# An antibody Fv against a PTS EIIB type-3 domain

The surface this antibody covers is a patch of helix and neighbouring loops, where aromatic and aliphatic side chains lie among charged and polar ones. It belongs to a PTS EIIB type-3 domain-containing protein from Bacillota. All structures and outcomes here are computed predictions, not laboratory measurements.

Target sequence: MKILLACNLGMSTSLLVEKIKEEAKKKNIDAEVDAVPFDKVALSVNQTDILLLGPQVRYLVNKFKDQFGDKIPVIEAMNMSDYALLKADNILRDAMDLYNKKK

Starting Fv: VH: QVQLQQSGPELVRPGASVKISCKASGYTFTEHEMNWVKQRPGQGLEWIGWIFPEYGVTKYNEKFKGKATLTVDKSSSTAFMQLSSLTSEDSAVYFCATTTSEGITYWGQGTTVTVSS VL: DIVMTQAAFSNPVTLGTSASISCRSSKSLLGYKGNLYLYWYLQRPGQSPQLLIYRASNRFSGVPDRFSGSGSGTDFALRISRVEAEDVGVYYCGQDYGFTYTFGTGTKLELK

A model of the two together, with the target as the first chain:
Amino acid sequence: MKILLACNLGMSTSLLVEKIKEEAKKKNIDAEVDAVPFDKVALSVNQTDILLLGPQVRYLVNKFKDQFGDKIPVIEAMNMSDYALLKADNILRDAMDLYNKKK
Amino acid sequence: QVQLQQSGPELVRPGASVKISCKASGYTFTEHEMNWVKQRPGQGLEWIGWIFPEYGVTKYNEKFKGKATLTVDKSSSTAFMQLSSLTSEDSAVYFCATTTSEGITYWGQGTTVTVSS
Amino acid sequence: DIVMTQAAFSNPVTLGTSASISCRSSKSLLGYKGNLYLYWYLQRPGQSPQLLIYRASNRFSGVPDRFSGSGSGTDFALRISRVEAEDVGVYYCGQDYGFTYTFGTGTKLELK
Repeated sequence: MKILLACNLGMSTSLLVEKIKEEAKKKNIDAEVDAVPFDKVALSVNQTDILLLGPQVRYLVNKFKDQFGDKIPVIEAMNMSDYALLKADNILRDAMDLYNKKK
Repeated sequence: QVQLQQSGPELVRPGASVKISCKASGYTFTEHEMNWVKQRPGQGLEWIGWIFPEYGVTKYNEKFKGKATLTVDKSSSTAFMQLSSLTSEDSAVYFCATTTSEGITYWGQGTTVTVSS
Repeated sequence: DIVMTQAAFSNPVTLGTSASISCRSSKSLLGYKGNLYLYWYLQRPGQSPQLLIYRASNRFSGVPDRFSGSGSGTDFALRISRVEAEDVGVYYCGQDYGFTYTFGTGTKLELK
């Protein structure tokens, strides 16, 4: 499966991507995890299962759902506290819960 | 009542820079994108970009990358646009305008920039 | 980029009659949840643009009910019943489907 983070990129985002990869491996989830600037999501929309928005762009969540909801099963903003504290286990759990409910 | 009060007209020389301002009142400045729009004499509207003041997130029209720089001062509820390396093609009226749930909604009065060669 | 196409002039109209202004987008402005990301603006001579219609068919607060918008994913129209002298100006369609904005080139409404 493919998990894509859309945010205003920085060092925290890169570290969060690596922590999510580690958490997925620990839970035996075969996941490709990557991050893009929020305005480049269209270049990666194909084969994306889960799109997570960083807190700086959470106000755009409904536009993302309206644009990409036919191609990306799960589109949600990350919890602000979980993002700031790099709680990759919480982020992955919440994303997987939504993904499993979709089907 | 939402008001966007723009700075006064600018007469500038080619190659210089200019910074124009847009002071907002009557709404929560940090919760709405501030757009900038160019209109040359007798021409249509051309979107330059927006800034989201709470976090300083920006999006630019590719034509204006390197030409325009958008910033804000949250404490004064004021948005700014700097235009660099001015040419006669930059002579225009420039509007600031806010985005709401209803799209680009409230417009400033415009600032005329005249680049004199 | 999404290109917005308008004719430069409407047919001149007589006061009190109806006018129609067309706009076409190069790409569908219809979102997955059914929103149409199309807007109409009026710029009267010497004034800033003002919002008339948002999301293709909704009148902005204070806009008279003689203004109405309609359209599908790529073809849109602004209709003005009982045209008044104050309706003279340039009408722009605009779109914000993505994270950028584009405006049509404008249609000038003229009186006979």

Residues are numbered sequentially along each chain, without an antibody numbering scheme. At the start, VH meets target Phe38, Asp39, Gln56 and Tyr59. VL follows the helix bearing target Lys63, Asp66 and Gln67, and also reaches the patch around Phe38, Leu60 and Phe64. Each step makes one or more swaps in the parent, the best design so far.

## The VH loops and CDR-L3

Q: VH Tyr55 rests against target Gln56, while VL Phe99 touches target Phe38, Asp39, Leu60, Lys63 and Phe64. What happens with VH Tyr55 to Pro and VL Phe99 to Tyr together?

A: The pair scores far below the parent and yields no reliable bound structure. Proline restricts the backbone, and tyrosine brings a hydroxyl into a largely hydrophobic patch. Either could be responsible, and this step cannot separate them.

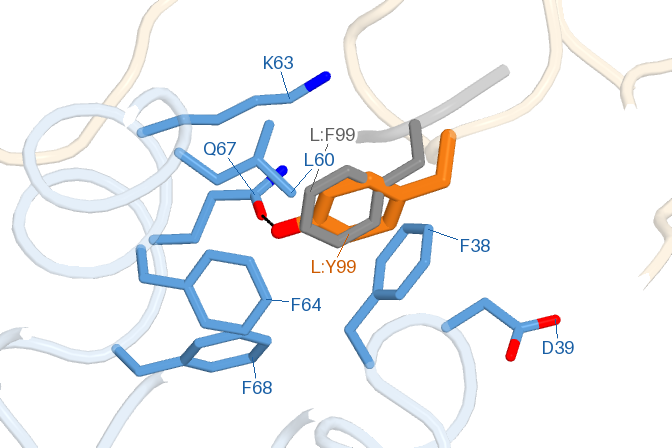
VL Phe99 to Tyr, with the old side chain in gray, the new one in orange and target residues including Phe38, Leu60 and Phe64 in blue. Dashes in these pictures mark polar contacts in a single prediction; only those that persist from model to model count as bonds in the text.

Q: VL Gly98, in CDR-L3, makes a backbone hydrogen bond to target Lys63. How does Gly98 to Ile fare?

A: It scores far below the parent, and its placement on the target is uncertain. Glycine allows tight turns and close approaches, so a bulky, branched replacement may distort the loop or crowd the target helix.

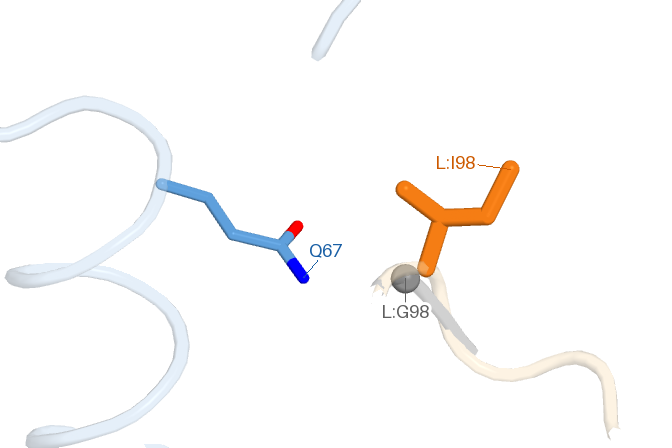
VL Gly98 to Ile beside target Gln67.

Q: VH Glu33, in CDR-H1, lies against target Tyr59 and hydrogen-bonds to it. What follows from Glu33 to Gly?

A: The design scores far below the parent, with no dependable complex to inspect. Removing the side chain presumably costs both a hydrogen-bond acceptor and the surface that supports the target's ring.

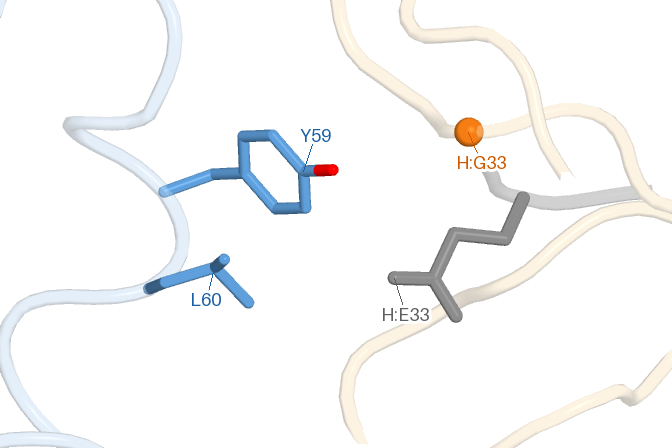
VH Glu33 to Gly near target Tyr59 and Leu60.

Q: VH Val57, in CDR-H2, contacts the ring of target Phe38. What does Val57 to Gln do?

A: This swap scores far below the parent, so the starting design stays. No convincing binding arrangement emerges. A compact hydrophobic group probably suits the aromatic surface better than a longer, polar amide does.

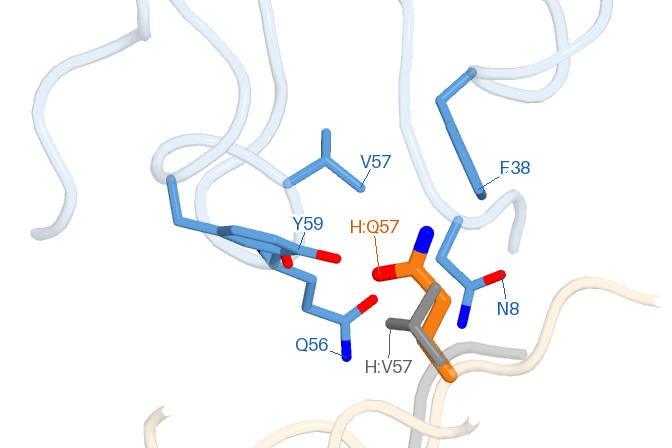
VH Val57 to Gln, laid onto the parent's pose, with target Asn8, Phe38, Gln56, Val57 and Tyr59.

Q: VH Phe52 leans on target Tyr59, while VH Gly56 has no lasting contact with the target. What comes of combining Phe52 to Tyr with Gly56 to Leu?

A: The combination scores above the parent, and both swaps are carried forward. VH Tyr52 still meets target Tyr59, and VH Leu56 finds no steady partner, so their contacts do not explain the gain. A subtle change in loop shape is possible, but neither swap can take the credit alone.

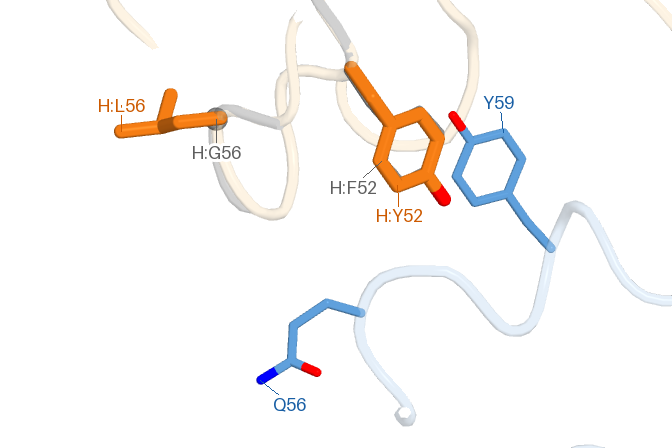
VH Phe52 to Tyr and Gly56 to Leu, with target Gln56 and Tyr59.

Q: In this parent, VH Tyr55 touches target Gln56, and VH Val57 touches target Asn8 and Phe38. How does the design respond to Tyr55 to Asp plus Val57 to Asp?

A: It scores far below the parent and cannot be placed reliably. Two packing side chains become neighbouring carboxylates, which are costly to pull out of water and may also repel each other.

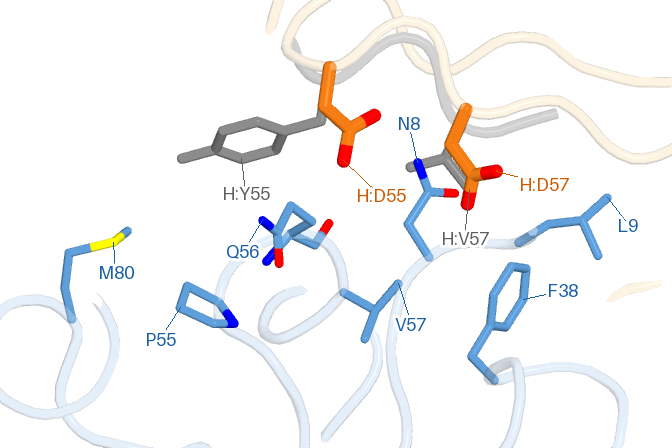
VH Tyr55 to Asp and Val57 to Asp, overlaid on the parent's pose, near target residues including Asn8, Phe38 and Gln56.

## The VL loops along the target helix

Q: VL Tyr32, in CDR-L1, forms backbone hydrogen bonds with target Asp66 and lies against Asp66, Gly69 and Asp70. What is the effect of Tyr32 to Val?

A: Valine scores above the parent and is kept. The backbone bonds survive, as does packing against target Asp66 and Asp70, while the Gly69 contact drops away. The ring therefore seems dispensable. Valine may favor a useful backbone shape, though the contacts alone do not account for the improvement.

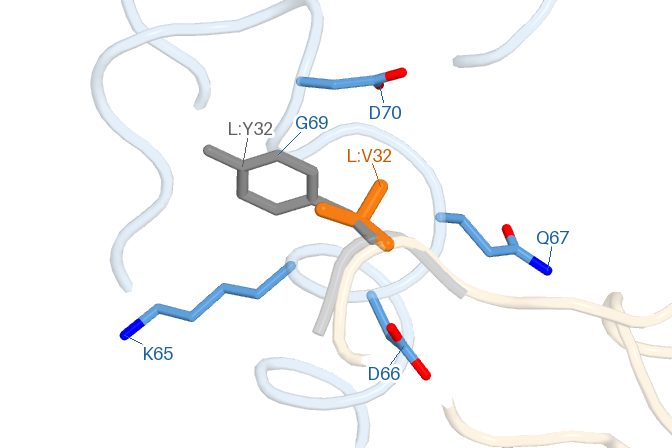
VL Tyr32 to Val beside target residues including Asp66, Gly69 and Asp70.

Q: VL Phe99 sits among target Phe38, Asp39, Leu60, Lys63 and Phe64. Where does Phe99 to Ile leave the design?

A: It scores about level with the parent, which retains Phe99. Isoleucine reaches the same target residues except Lys63. Elsewhere, VL Val32 picks up target Gly69, and VL Tyr97 loses its backbone hydrogen bond to target Gln67. Hydrophobic bulk appears to serve this patch with or without a ring.

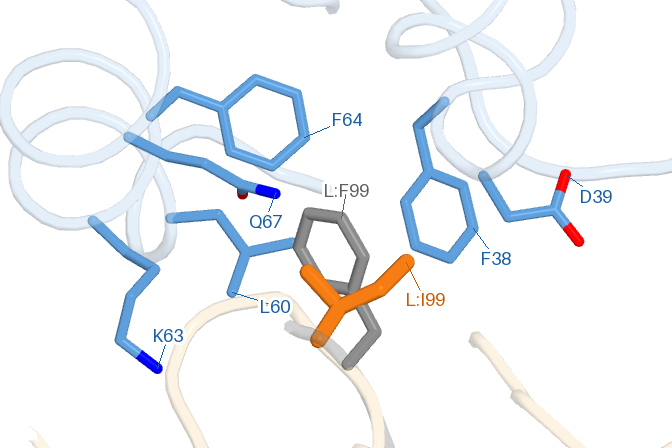
VL Phe99 to Ile among target Phe38, Asp39, Leu60, Lys63, Phe64 and Gln67.

Q: VL Lys33 touches target Asp66 and makes a backbone hydrogen bond to it, while VL Asp96 makes one to target Lys63. What about Lys33 to Ser together with Asp96 to Glu?

A: Together they score far below the parent. VL Ser33 keeps the backbone bond and trades packing for another hydrogen bond to target Asp66, while VL Glu96 only grazes target Lys63. The longer acid may fit poorly, or losing lysine's positive charge beside an aspartate may hurt. The step cannot tell these apart.

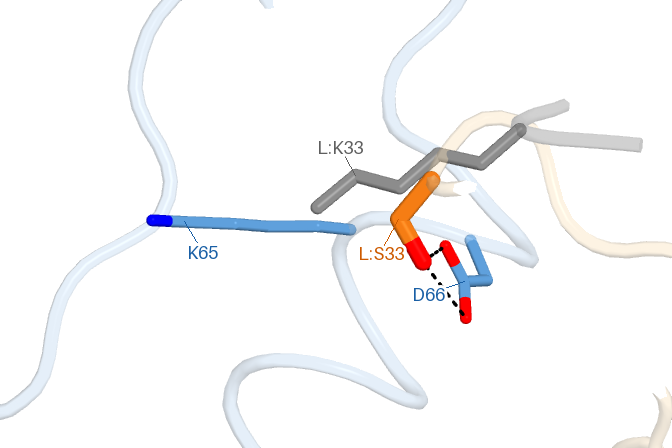
VL Lys33 to Ser with target Lys65 and Asp66.

## CDR-H2 beside target Phe38, Gln56 and Tyr59

Q: VH Trp50 presses on target Phe38, and VH Tyr55 on target Gln56. How do Trp50 to Met and Tyr55 to Val perform as a pair?

A: The result scores far below the parent. Both new side chains still touch the same partners, so the contact pattern offers no explanation. Smaller groups may cover the surface less fully than the broad rings, at either position or both.

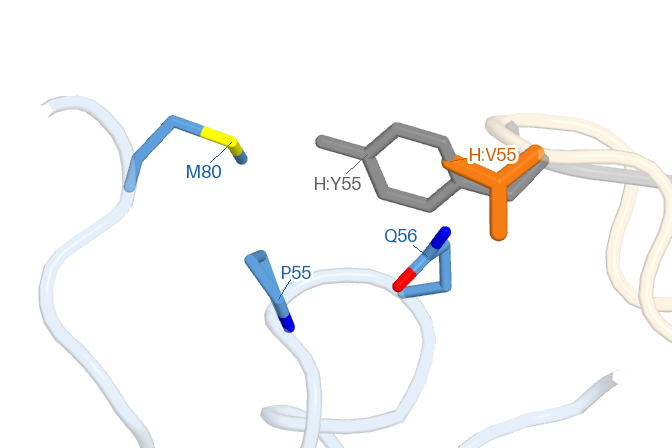
VH Tyr55 to Val near target Pro55, Gln56 and Met80.

Q: VH Tyr52 lies against target Tyr59. What happens with Tyr52 to Asp?

A: Aspartate scores far below the parent and gives no trustworthy complex. Its short side chain offers little nonpolar surface to the target's ring, and its negative charge may be unwelcome near VH Glu33, which contacts the same tyrosine.

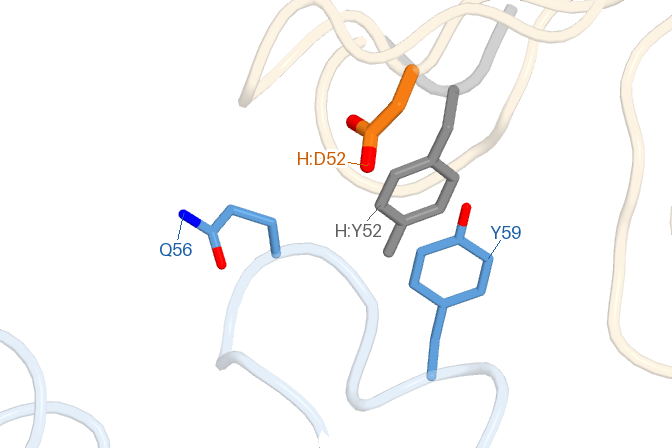
VH Tyr52 to Asp with target Gln56 and Tyr59.

Q: Starting from the same contact between VH Tyr52 and target Tyr59, what happens with Tyr52 to Lys?

A: Lysine scores above the parent and is carried forward. It too lies against target Tyr59. Its long hydrocarbon stem can plausibly supply the packing that phenylalanine and tyrosine offer and aspartate lacks. The positive tip might also complement VH Glu33, but no new target contact at this position explains the gain.

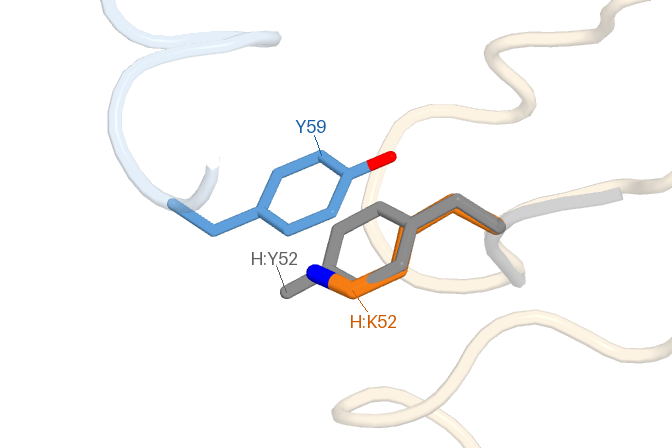
VH Tyr52 to Lys beside target Tyr59.

Q: VH Tyr55 still meets target Gln56 in the new parent. How does Tyr55 to Asp fare by itself?

A: Alone, it scores far below the parent, and the bound arrangement is unresolved. This swap is therefore damaging even with VH Val57 intact. A need for the broad ring would also fit the proline and valine results, although both of those involve a second swap.

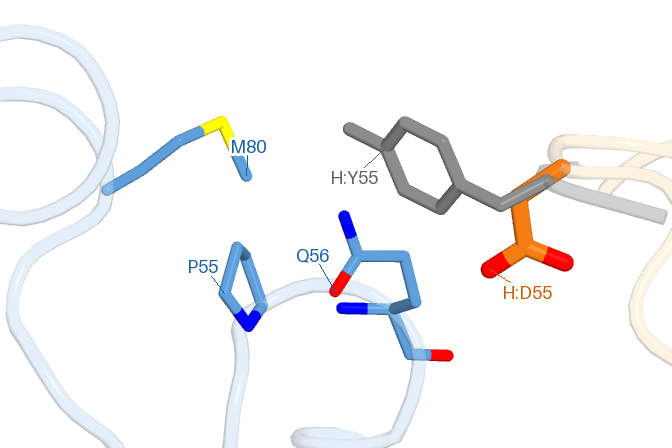
VH Tyr55 to Asp, superimposed on the parent's pose, with target Pro55, Gln56 and Met80.

## CDR-L1 and CDR-H1

Q: VL Gly31 only brushes target Asp66. What does Gly31 to His bring?

A: The variant scores far below the parent, without a well-defined position on the target. Glycine may permit the turn that lets VL Val32 and Lys33 bond to target Asp66, or there may be no room for a ring. A residue can matter even when it makes little contact.

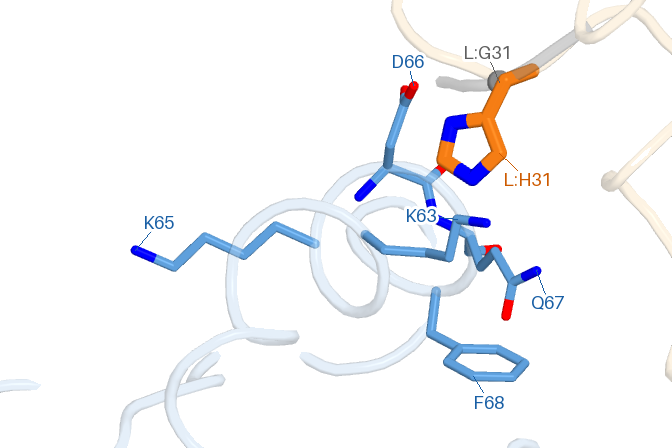
VL Gly31 to His, laid onto the parent's pose, near target residues including Lys63, Asp66 and Gln67.

Q: VH Glu33 provides both packing and a hydrogen bond to target Tyr59. How does Glu33 to Phe compare?

A: Phenylalanine scores far below the parent, and no reliable complex is predicted. A ring could in principle stack on tyrosine, but it cannot replace the carboxylate's hydrogen bond. Taken with the glycine result, this suggests that the position needs polar chemistry as well as volume.

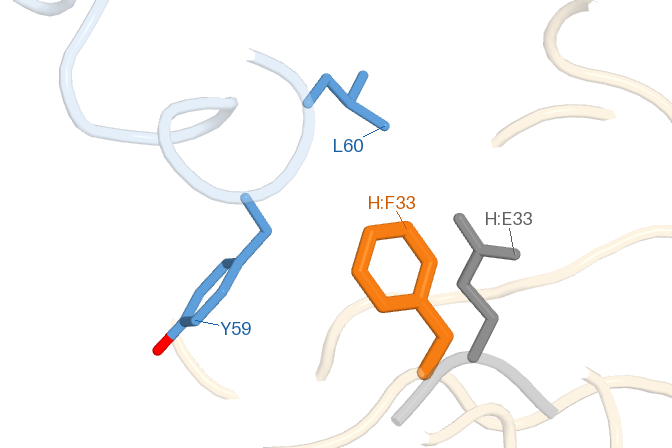
VH Glu33 to Phe near target Tyr59 and Leu60.

Q: VH Glu33 bonds to target Tyr59, while VH Thr58, in CDR-H2, makes only glancing contact with target Phe38. What results from Glu33 to Leu with Thr58 to Asp?

A: This step scores far below the parent and leaves the binding geometry uncertain. Leucine is close to glutamate in size but its side chain cannot hydrogen-bond, which fits the other losses at this position. The added charge at VH position 58 may contribute too.

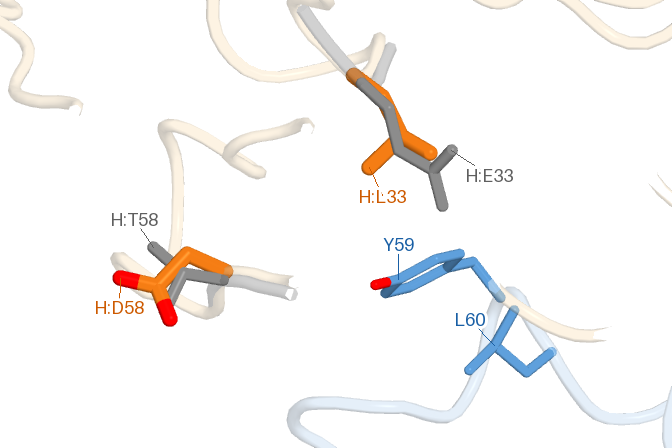
VH Glu33 to Leu and Thr58 to Asp, with target Tyr59 and Leu60.

## The whole interface

The best design scores far above the starting Fv. It carries VH Phe52 to Lys (by way of Tyr), VH Gly56 to Leu and VL Tyr32 to Val, and its interface is predicted with confidence.

Best design: VH: QVQLQQSGPELVRPGASVKISCKASGYTFTEHEMNWVKQRPGQGLEWIGWIKPEYLVTKYNEKFKGKATLTVDKSSSTAFMQLSSLTSEDSAVYFCATTTSEGITYWGQGTTVTVSS VL: DIVMTQAAFSNPVTLGTSASISCRSSKSLLGVKGNLYLYWYLQRPGQSPQLLIYRASNRFSGVPDRFSGSGSGTDFALRISRVEAEDVGVYYCGQDYGFTYTFGTGTKLELK

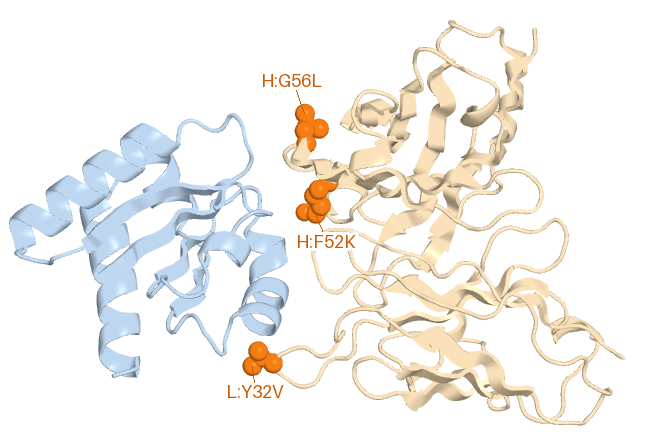
The whole complex, with the target in pale blue, the binder in pale orange and the side chains that differ from the start as orange spheres.

On the VH side, the predictions favor meeting target Tyr59 with a hydrogen-bonding glutamate at position 33 and a side chain long enough to pack at position 52, where lysine does best of those tried. They favor VH Tyr55 against target Gln56, and a compact, hydrophobic VH Val57 among target Asn8, Phe38, Gln56 and Val57. VH Trp50 covers target Phe38, and VH Lys59 forms a salt bridge with target Asp39, though neither is tested alone. The same caution applies to VH Leu56.

On the VL side, much of the modelled binding runs through backbone hydrogen bonds: Val32 and Lys33 to target Asp66, Asp96 and Gly98 to target Lys63, and Tyr97 to target Gln67. VL Asn35 and Tyr37 add hydrogen bonds to target Asp66, and VL Asp96 pairs its charge with target Lys63. Valine is preferred to tyrosine at VL position 32, while position 99 accepts either Phe or Ile against target Phe38, Leu60 and Phe64.

The predictions argue against aspartate at VH positions 52 and 55, a polar replacement for VH Val57, loss of the VH Glu33 carboxylate, and bulky side chains in place of VL Gly31 or Gly98.